# Reading an antibody interface with FliL

The target is the flagellar protein FliL from Desulfovibrionaceae: MRHATLPRLLAALLVCLLWPQAGHTQADAVVRGGTAVYPGLDVNIADGGRLARLHIAFEAQCVDAPSAQMAASPQTREAILLFLRDKTATELATVPGKRQFKQDLMAVMNKAMGGPRVVRLYFLQLVVL

The starting binder is an antibody Fv with a heavy and a light chain: VH: EVQLVQSGAEVKKPGSSVKVSCKASGYDFEYSLTHWVRQAPGQGLEWIGEIVARSGRTNYNQKFKDRATLTVDKSTSTAYMELSSLRSEDTAVYYCARFYPEPKGGVGTDIWGQGTLVTVSS VL: DIQMTQSPSSVSASVGDRVTITCKASQGIDEDLAWYQQKPGKSPKLLIYAAGKLQSGVPSRFSDSGSGTDFTLTISSLQPEDFATYFCQQDEKGRITFGGGTKVEIK

Predicted structure:
Amino acid sequence: MRHATLPRLLAALLVCLLWPQAGHTQADAVVRGGTAVYPGLDVNIADGGRLARLHIAFEAQCVDAPSAQMAASPQTREAILLFLRDKTATELATVPGKRQFKQDLMAVMNKAMGGPRVVRLYFLQLVVL
Amino acid sequence: EVQLVQSGAEVKKPGSSVKVSCKASGYDFEYSLTHWVRQAPGQGLEWIGEIVARSGRTNYNQKFKDRATLTVDKSTSTAYMELSSLRSEDTAVYYCARFYPEPKGGVGTDIWGQGTLVTVSS
Amino acid sequence: DIQMTQSPSSVSASVGDRVTITCKASQGIDEDLAWYQQKPGKSPKLLIYAAGKLQSGVPSRFSDSGSGTDFTLTISSLQPEDFATYFCQQDEKGRITFGGGTKVEIK
Repeated sequence: MRHATLPRLLAALLVCLLWPQAGHTQADAVVRGGTAVYPGLDVNIADGGRLARLHIAFEAQCVDAPSAQMAASPQTREAILLFLRDKTATELATVPGKRQFKQDLMAVMNKAMGGPRVVRLYFLQLVVL
Repeated sequence: EVQLVQSGAEVKKPGSSVKVSCKASGYDFEYSLTHWVRQAPGQGLEWIGEIVARSGRTNYNQKFKDRATLTVDKSTSTAYMELSSLRSEDTAVYYCARFYPEPKGGVGTDIWGQGTLVTVSS
Repeated sequence: DIQMTQSPSSVSASVGDRVTITCKASQGIDEDLAWYQQKPGKSPKLLIYAAGKLQSGVPSRFSDSGSGTDFTLTISSLQPEDFATYFCQQDEKGRITFGGGTKVEIK
């Protein structure tokens, strides 16, 4: 009968309410061998007198697996987010601006890690919305 | 002074192997990639592969993956490229070149070895 | 793999000429392009390590442009030391290819 299903529905609803709101947090970086994978970072950036949203997804190829762990660390992630917040939609609208951004991001990560441990970045997404 | 110094020219018979050395100096070899590139007489540049000095991880051009072996000796800061089952069309100058990501980033290799002529003839 | 088609294969030019060399990729490139100069009997020398970024010691008469599939190296006023062969290079996730080269010869 339907009496047994009602308590289970309430328990499922309570578990859903207690679940972290993953849709409101940025995804953590993951390490695969010598590569740190950032599946999605989102920040608000300036677009003239208004805001735009910068979304990036990228992989950082590193010199070894411990370096990939450092590239995925909260300290490196913080440095990336600070760098992203300083960007503007205008500078990212051009091919030279996107190329400069990619170079600068690698330099920011390597500075945060105290050495040249990231050797390549491969962008899966670089979008201004 | 940043340098890559390669081993001397070699003459080989078809079916044999060659191992070219590339000794690095003047930079932190462990934080670098070494690329291997060849150039047949009068021809363009052809990428063979790369090796990450710190981990020894390699990435090969598919054309060479069954015949080329890249290694490093971190204690001597030396990279090696071995090419097996040599044919006459493998006659070329073989270069090593470094990629060092700090401080610039980018994609280019800024320091090249002097080249090693490998001649394959019967 | 991405193929790089470089043109022309050679060009005859005089000192002071503007020289333009083109590389075309078989598909769009997300990565930067590098350019090299090679003189006879010498190793390649890096000119441009990322689009718009000259290697240290490279004269400002060298510049590049392009995006997607079409890329150009320009020498704005050819000097005697610029007679050489020029190559482009791309890097897609560690898979490197070179253009076939352009020989710049004295007219």

The effect of each substitution is inferred from a predicted interface, so structures and outcomes alike are computed, not measured. Numbering is sequential along each chain, and binder residues are marked heavy or light.

At the start, the heavy chain covers the target's loop residues V63, D64, P116 and R117 and its strand residue V119. The light chain meets a target helix at V95, R99 and K102, and the strand at Y122. Heavy E50 and light D91 both form salt bridges with target R120. Each variant is built on the best design so far, called the parent.

## The target helix and the surrounding binder loops

Variant 1. What do heavy K to L at position 104 and light E to L at position 31 do to the predicted strength of the complex?

Result: They strengthen it, and this variant becomes the parent. Light E31 only grazes target Y122, whereas light L31 rests against target R99, whose long side chain offers a nonpolar stem. Heavy position 104 gives up a faint contact with target Q103. Elsewhere, heavy F99 gains contact with target R120, and light K53 loses its hydrogen bond to target Q100. The new leucine contact is a plausible cause, but neither substitution is tested alone.

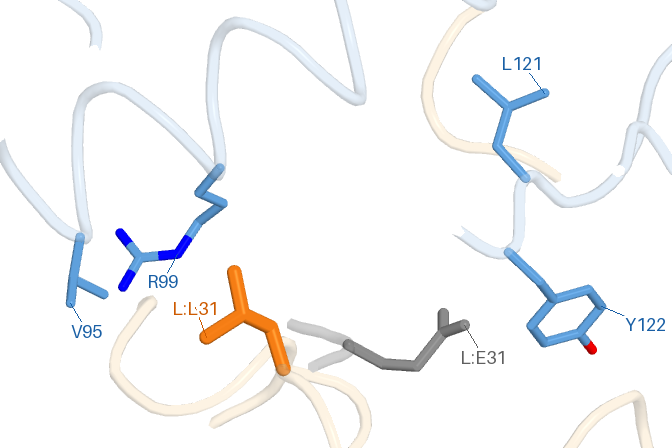
Light E to L at position 31, with the old side chain gray, the new one orange, and target V95, R99, L121 and Y122 blue. Each close-up shows one of several predicted models, with close polar atoms joined by dashes; the discussion ignores those that don't recur across predictions.

Variant 2. True or false: with heavy V to L at position 52 and light G to D at position 52, the binder is no longer predicted to bind as well as the parent?

Result: False; it is expected to bind about as well, and the parent stays. Valine and leucine at heavy position 52 both lie against target V63, while light D52 merely brushes target P96 and R99.

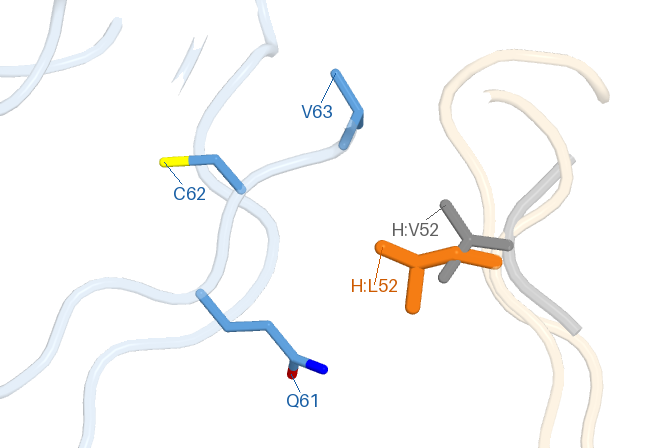
Heavy V to L at position 52, with target Q61, C62 and V63.

Variant 3. Are heavy P to I at position 103 and light A to D at position 51 together enhancing, neutral or detrimental for modelled affinity?

Result: Detrimental, so neither is kept. Heavy position 103 has no stable target contact either way. Light D51 presses more closely on target R99 than alanine does, light D32 gains a salt bridge to that arginine, and heavy Y31 gains a hydrogen bond to target R117. However, light L31 leaves target R99, and light K93 loses a salt bridge to target E59. The new polar contacts may not repay these losses.

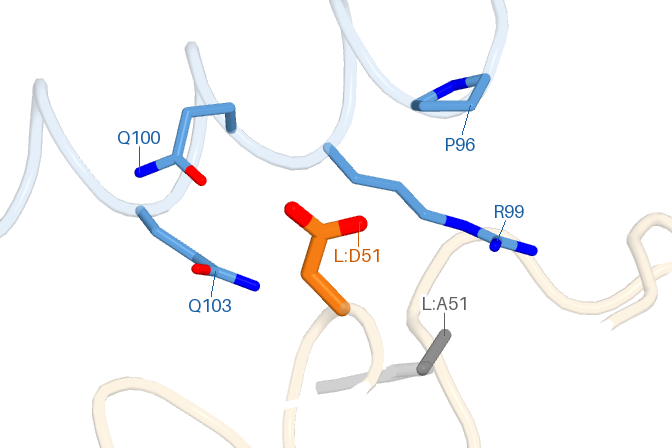
Light A to D at position 51, with the old binder overlaid on the new pose near target P96, R99, Q100 and Q103.

## CDR-L3 and the target strand

Variant 4. What is the likely effect of light E to Y at position 92?

Result: A predicted gain in binding, making this the new parent. The glutamate hardly reaches target Y122, while the tyrosine hydrogen-bonds to the backbone of target F123. Light L31 adds contact with target K98, and light K93 with target L124, although heavy Y31 leaves target V63 and heavy H35 loses a hydrogen bond to target R120. This lone substitution earns the credit, probably because tyrosine carries a hydrogen-bonding group far enough to meet the strand.

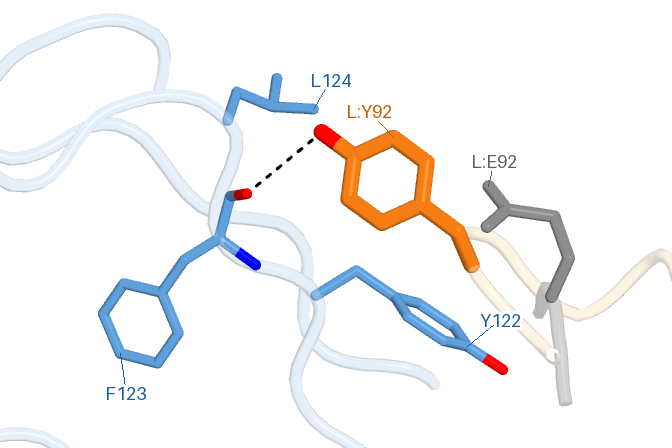
Light E to Y at position 92, with target Y122, F123 and L124.

Variant 5. True or false: heavy L to Y at position 104 with light K to N at position 93 strengthens predicted binding?

Result: False; predicted binding weakens, and the parent stays. Heavy position 104 trades target P116, which its leucine touches in this parent, for target A107. Light K93 lies along target Y122 and L124, but the shorter asparagine only skims Y122. Light Y92 and G94 also lose their hydrogen bonds to the strand. A loosened CDR-L3 could explain the loss, though the heavy substitution may contribute.

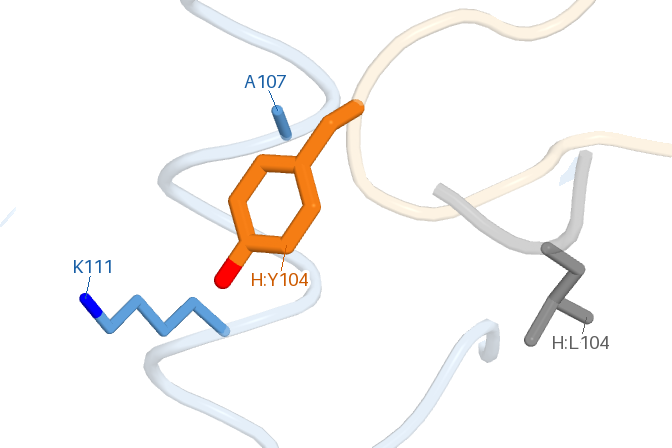
Heavy L to Y at position 104, with the old binder overlaid on the new pose near target A107 and K111.

## The V63 loop and the Y122 strand

Variant 6. Does the variant with heavy R to S at position 54 gain or lose predicted affinity?

Result: It loses a great deal and is set aside. Heavy R54 lies against target V63 and D64 and forms a salt bridge with D64. Serine keeps only a faint touch on V63, and heavy S55 loses its packing against D64 too. The arginine's reach and charge appear to outweigh any repulsion from nearby target R117.

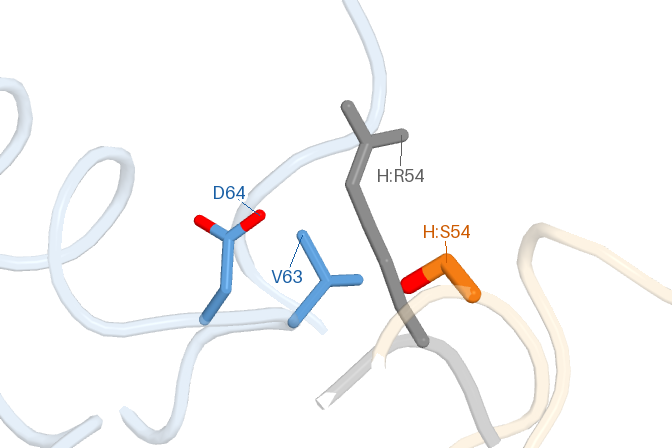
Heavy R to S at position 54, with target V63 and D64.

Variant 7. What do light K to I at position 93 and light G to E at position 94 do to the computed strength of the complex?

Result: They weaken it sharply, and the parent stays. In the parent, light K93 contacts target Y122 and L124, and the backbone of light G94 hydrogen-bonds to Y122. The variant cannot be placed reliably on the target, so there are no new contacts to explain the loss.

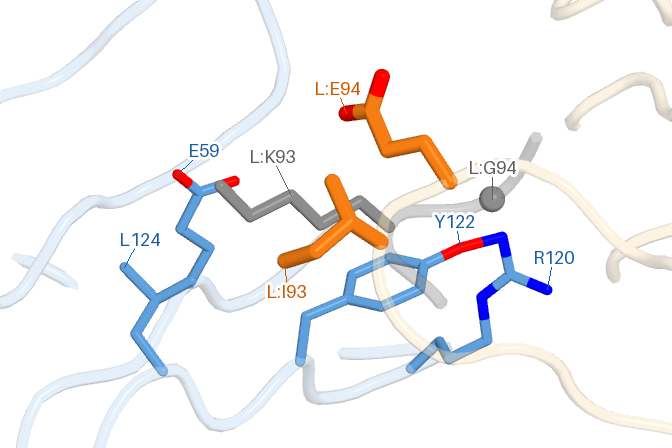
Light K to I at position 93 and G to E at position 94, with target E59, R120, Y122 and L124.

Variant 8. True or false: with heavy Y to M at position 31 and light Y to L at position 92, modelled binding falls short of the parent's?

Result: True, by a wide margin, so both are dropped. Heavy position 31 shifts from target P116 to V63. Light L92 has no hydroxyl and loses the hydrogen bond to the target F123 backbone. Light K93 also leaves target L124 and heavy R57 leaves target G33, while light K53 gains a hydrogen bond to target Q103. This fits the value of light Y92 seen earlier, without separating the two substitutions.

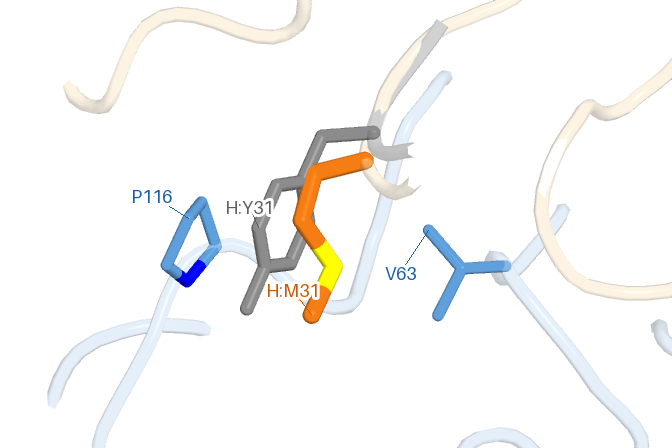
Heavy Y to M at position 31, with target V63 and P116.

Variant 9. How would you classify the predicted effect on affinity of heavy R to Y at position 54 with light K to Y at position 93: enhancing, neutral or detrimental?

Result: Strongly detrimental, and the parent stays. No trustworthy arrangement of the complex emerges, so the new contacts are unknown. Tyrosine cannot reproduce the salt bridge from heavy R54 to target D64, and its rigid ring may fit target Y122 and L124 less well than the flexible light K93.

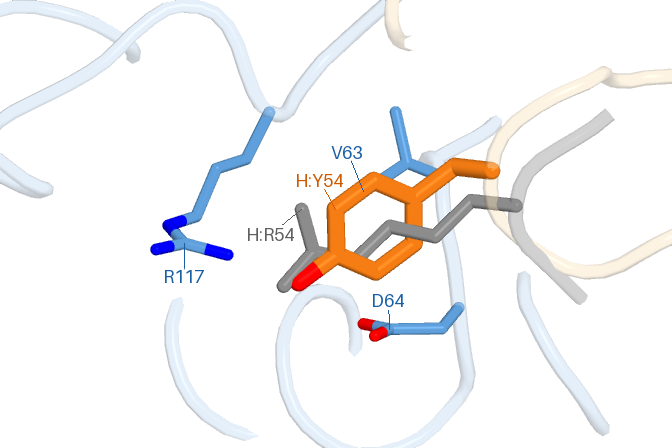
Heavy R to Y at position 54, with target V63, D64 and R117.

## CDR-H3 and the patch around target V119

Variant 10. What is the likely effect of heavy F to K at position 99 with heavy P to V at position 101?

Result: A predicted loss in binding, so neither is kept. Heavy F99 rests on target V119 and R120. Lysine retains only the R120 contact and brings positive charge beside it. Heavy V101 keeps the proline's contact with target V119 and adds M106. Charge repulsion is a reasonable suspect, but losing the proline could matter too.

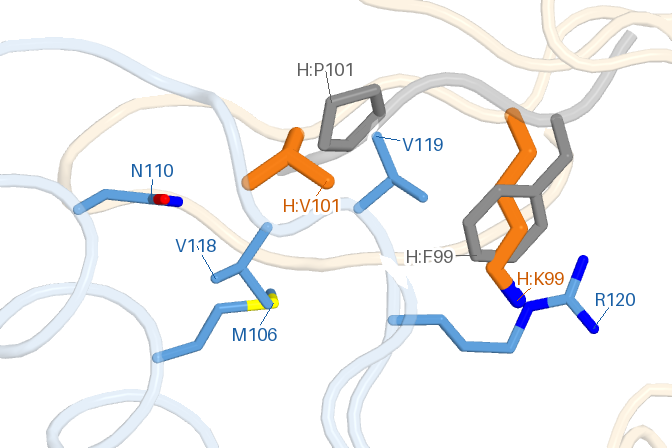
Heavy P to V at position 101 and F to K at position 99, with target M106, N110, V118, V119 and R120.

Variant 11. True or false: heavy R to Q at position 57 with heavy F to Y at position 99 strengthens predicted binding?

Result: True, predicted binding improves, and both carry forward. Heavy R57 contacts target G33, whereas glutamine only brushes target G34. Heavy Y99 keeps an aromatic ring against target R120 but no longer rests on V119. These contacts do not explain the gain.

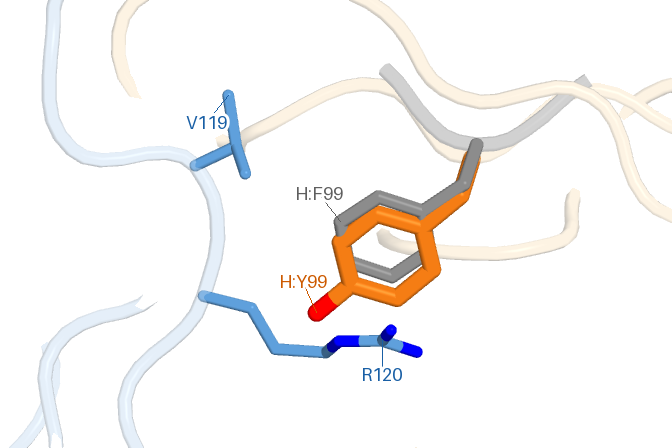
Heavy F to Y at position 99, with target V119 and R120.

Variant 12. Does the variant with heavy T to M at position 34 and heavy L to P at position 104 gain or lose modelled affinity?

Result: It gains, and becomes the parent. Neither new residue touches the target steadily, and the contact of heavy L104 with target P116 disappears. Heavy E102 and P103 also let go of target Q103 and M106, respectively. Meanwhile, heavy Y31 settles against target V118 and hydrogen-bonds to its backbone and to target N110. The benefit seems indirect, perhaps through reshaped loops, and cannot be assigned to either substitution.

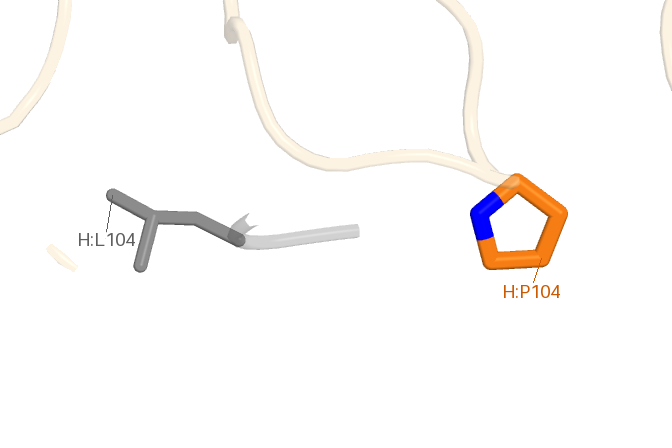
Heavy L to P at position 104, with the old binder overlaid on the new pose and no target residue near enough to draw.

Variant 13. What does heavy P to Y at position 101 do to the predicted strength of the complex?

Result: It weakens it, and the parent stays. Proline sits against target M106 and V119, while tyrosine keeps only M106. Heavy Y31 also loses its contacts with target N110 and V118. A compact, rigid residue probably suits this nonpolar patch and leaves heavy Y31 room to engage.

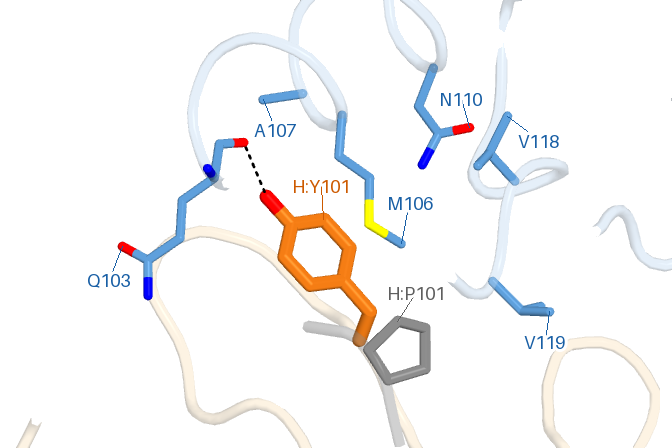
Heavy P to Y at position 101, with target M106, N110, V118 and V119 among the residues drawn.

## Backbone contacts around the site

Variant 14. True or false: with heavy Q to R at position 57 and heavy V to P at position 107, the binder is expected to bind less well than the parent?

Result: False; predicted binding is about the same, and the parent stays. In this parent, heavy Q57 hydrogen-bonds to the backbone of target G34, and arginine swaps that for contact with target G33. Heavy P107 just reaches target Q103, where valine has no stable contact. Unless the substitutions offset each other, heavy position 57 seems to accept either residue.

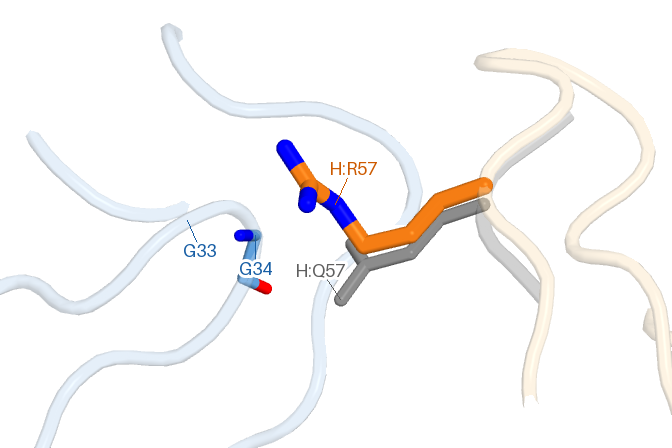
Heavy Q to R at position 57, with target G33 and G34.

Variant 15. Is heavy S to E at position 55 enhancing, neutral or detrimental for computed affinity?

Result: Detrimental, so serine stays. Heavy S55 hydrogen-bonds to the target V63 backbone through both its own backbone and its side chain. Glutamate still touches target D64 but bonds to the backbone of target A65 instead, and heavy Q57 loses its bond to target G34. The longer side chain probably disturbs a close fit, and its negative charge may sit poorly beside D64.

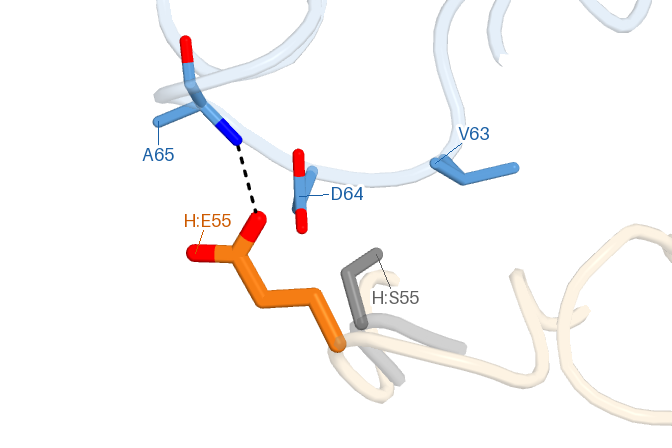
Heavy S to E at position 55, with target V63, D64 and A65.

Variant 16. What is the likely effect of heavy P to L at position 101 with light G to P at position 94?

Result: A large predicted loss in binding, and neither is kept. Heavy L101 holds target V119 but not M106, and heavy Y31 again loses target N110 and V118. Light P94 touches target Y122 without the glycine's backbone hydrogen bond, perhaps because proline lacks a backbone NH and restricts the loop. A new salt bridge from light D30 to target K98 apparently does not compensate.

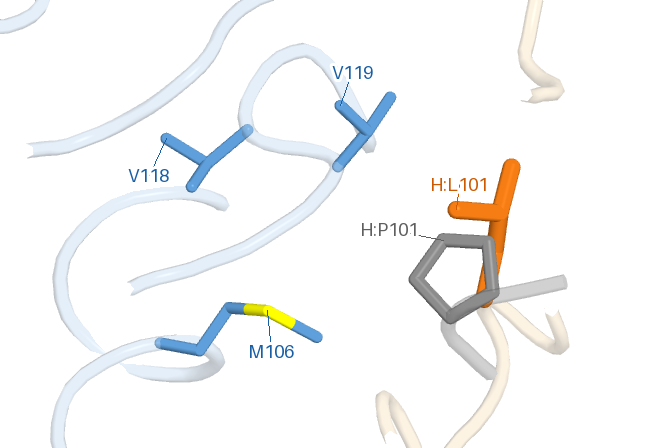
Heavy P to L at position 101, with target M106, V118 and V119.

## The whole interface

The best design is variant 12: VH: EVQLVQSGAEVKKPGSSVKVSCKASGYDFEYSLMHWVRQAPGQGLEWIGEIVARSGQTNYNQKFKDRATLTVDKSTSTAYMELSSLRSEDTAVYYCARYYPEPPGGVGTDIWGQGTLVTVSS VL: DIQMTQSPSSVSASVGDRVTITCKASQGIDLDLAWYQQKPGKSPKLLIYAAGKLQSGVPSRFSDSGSGTDFTLTISSLQPEDFATYFCQQDYKGRITFGGGTKVEIK

It differs from the start at heavy M34, Q57, Y99 and P104 and at light L31 and Y92. Its interface is modelled with confidence, and its predicted binding is far better than the starting design's.

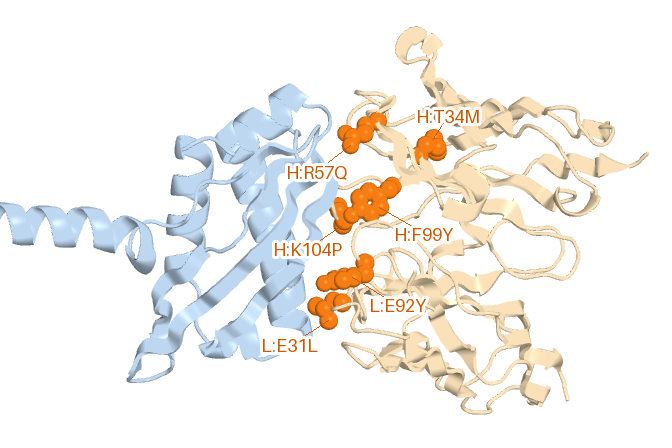
The whole final complex, with the target pale blue, the binder pale orange, and side chains that differ from the start as orange spheres.

Along the target strand, the predictions favor light Y92 reaching the backbone of target F123. They also favor keeping the long light K93 and the small light G94, though those two change only in paired substitutions. Around target R120, the favored design has the acids heavy E50 and light D91 and an aromatic ring at heavy position 99.

At the target's V63 and D64 loop, the predictions favor a long, positive heavy R54 and a small, hydrogen-bonding heavy S55. Near target M106 and V119, they favor heavy P101, with heavy Y31 bonded to target N110 and V118. On the helix around target R99, nonpolar light L31 belongs to a favored pair. Heavy positions 52 and 57 appear more tolerant.

The predictions argue against shortening heavy R54, putting a long acid at heavy position 55, or adding bulk at heavy position 101. Less certainly, they discourage positive charge next to target R120 and substitutions that break the hydrogen bonds between CDR-L3 and the target strand.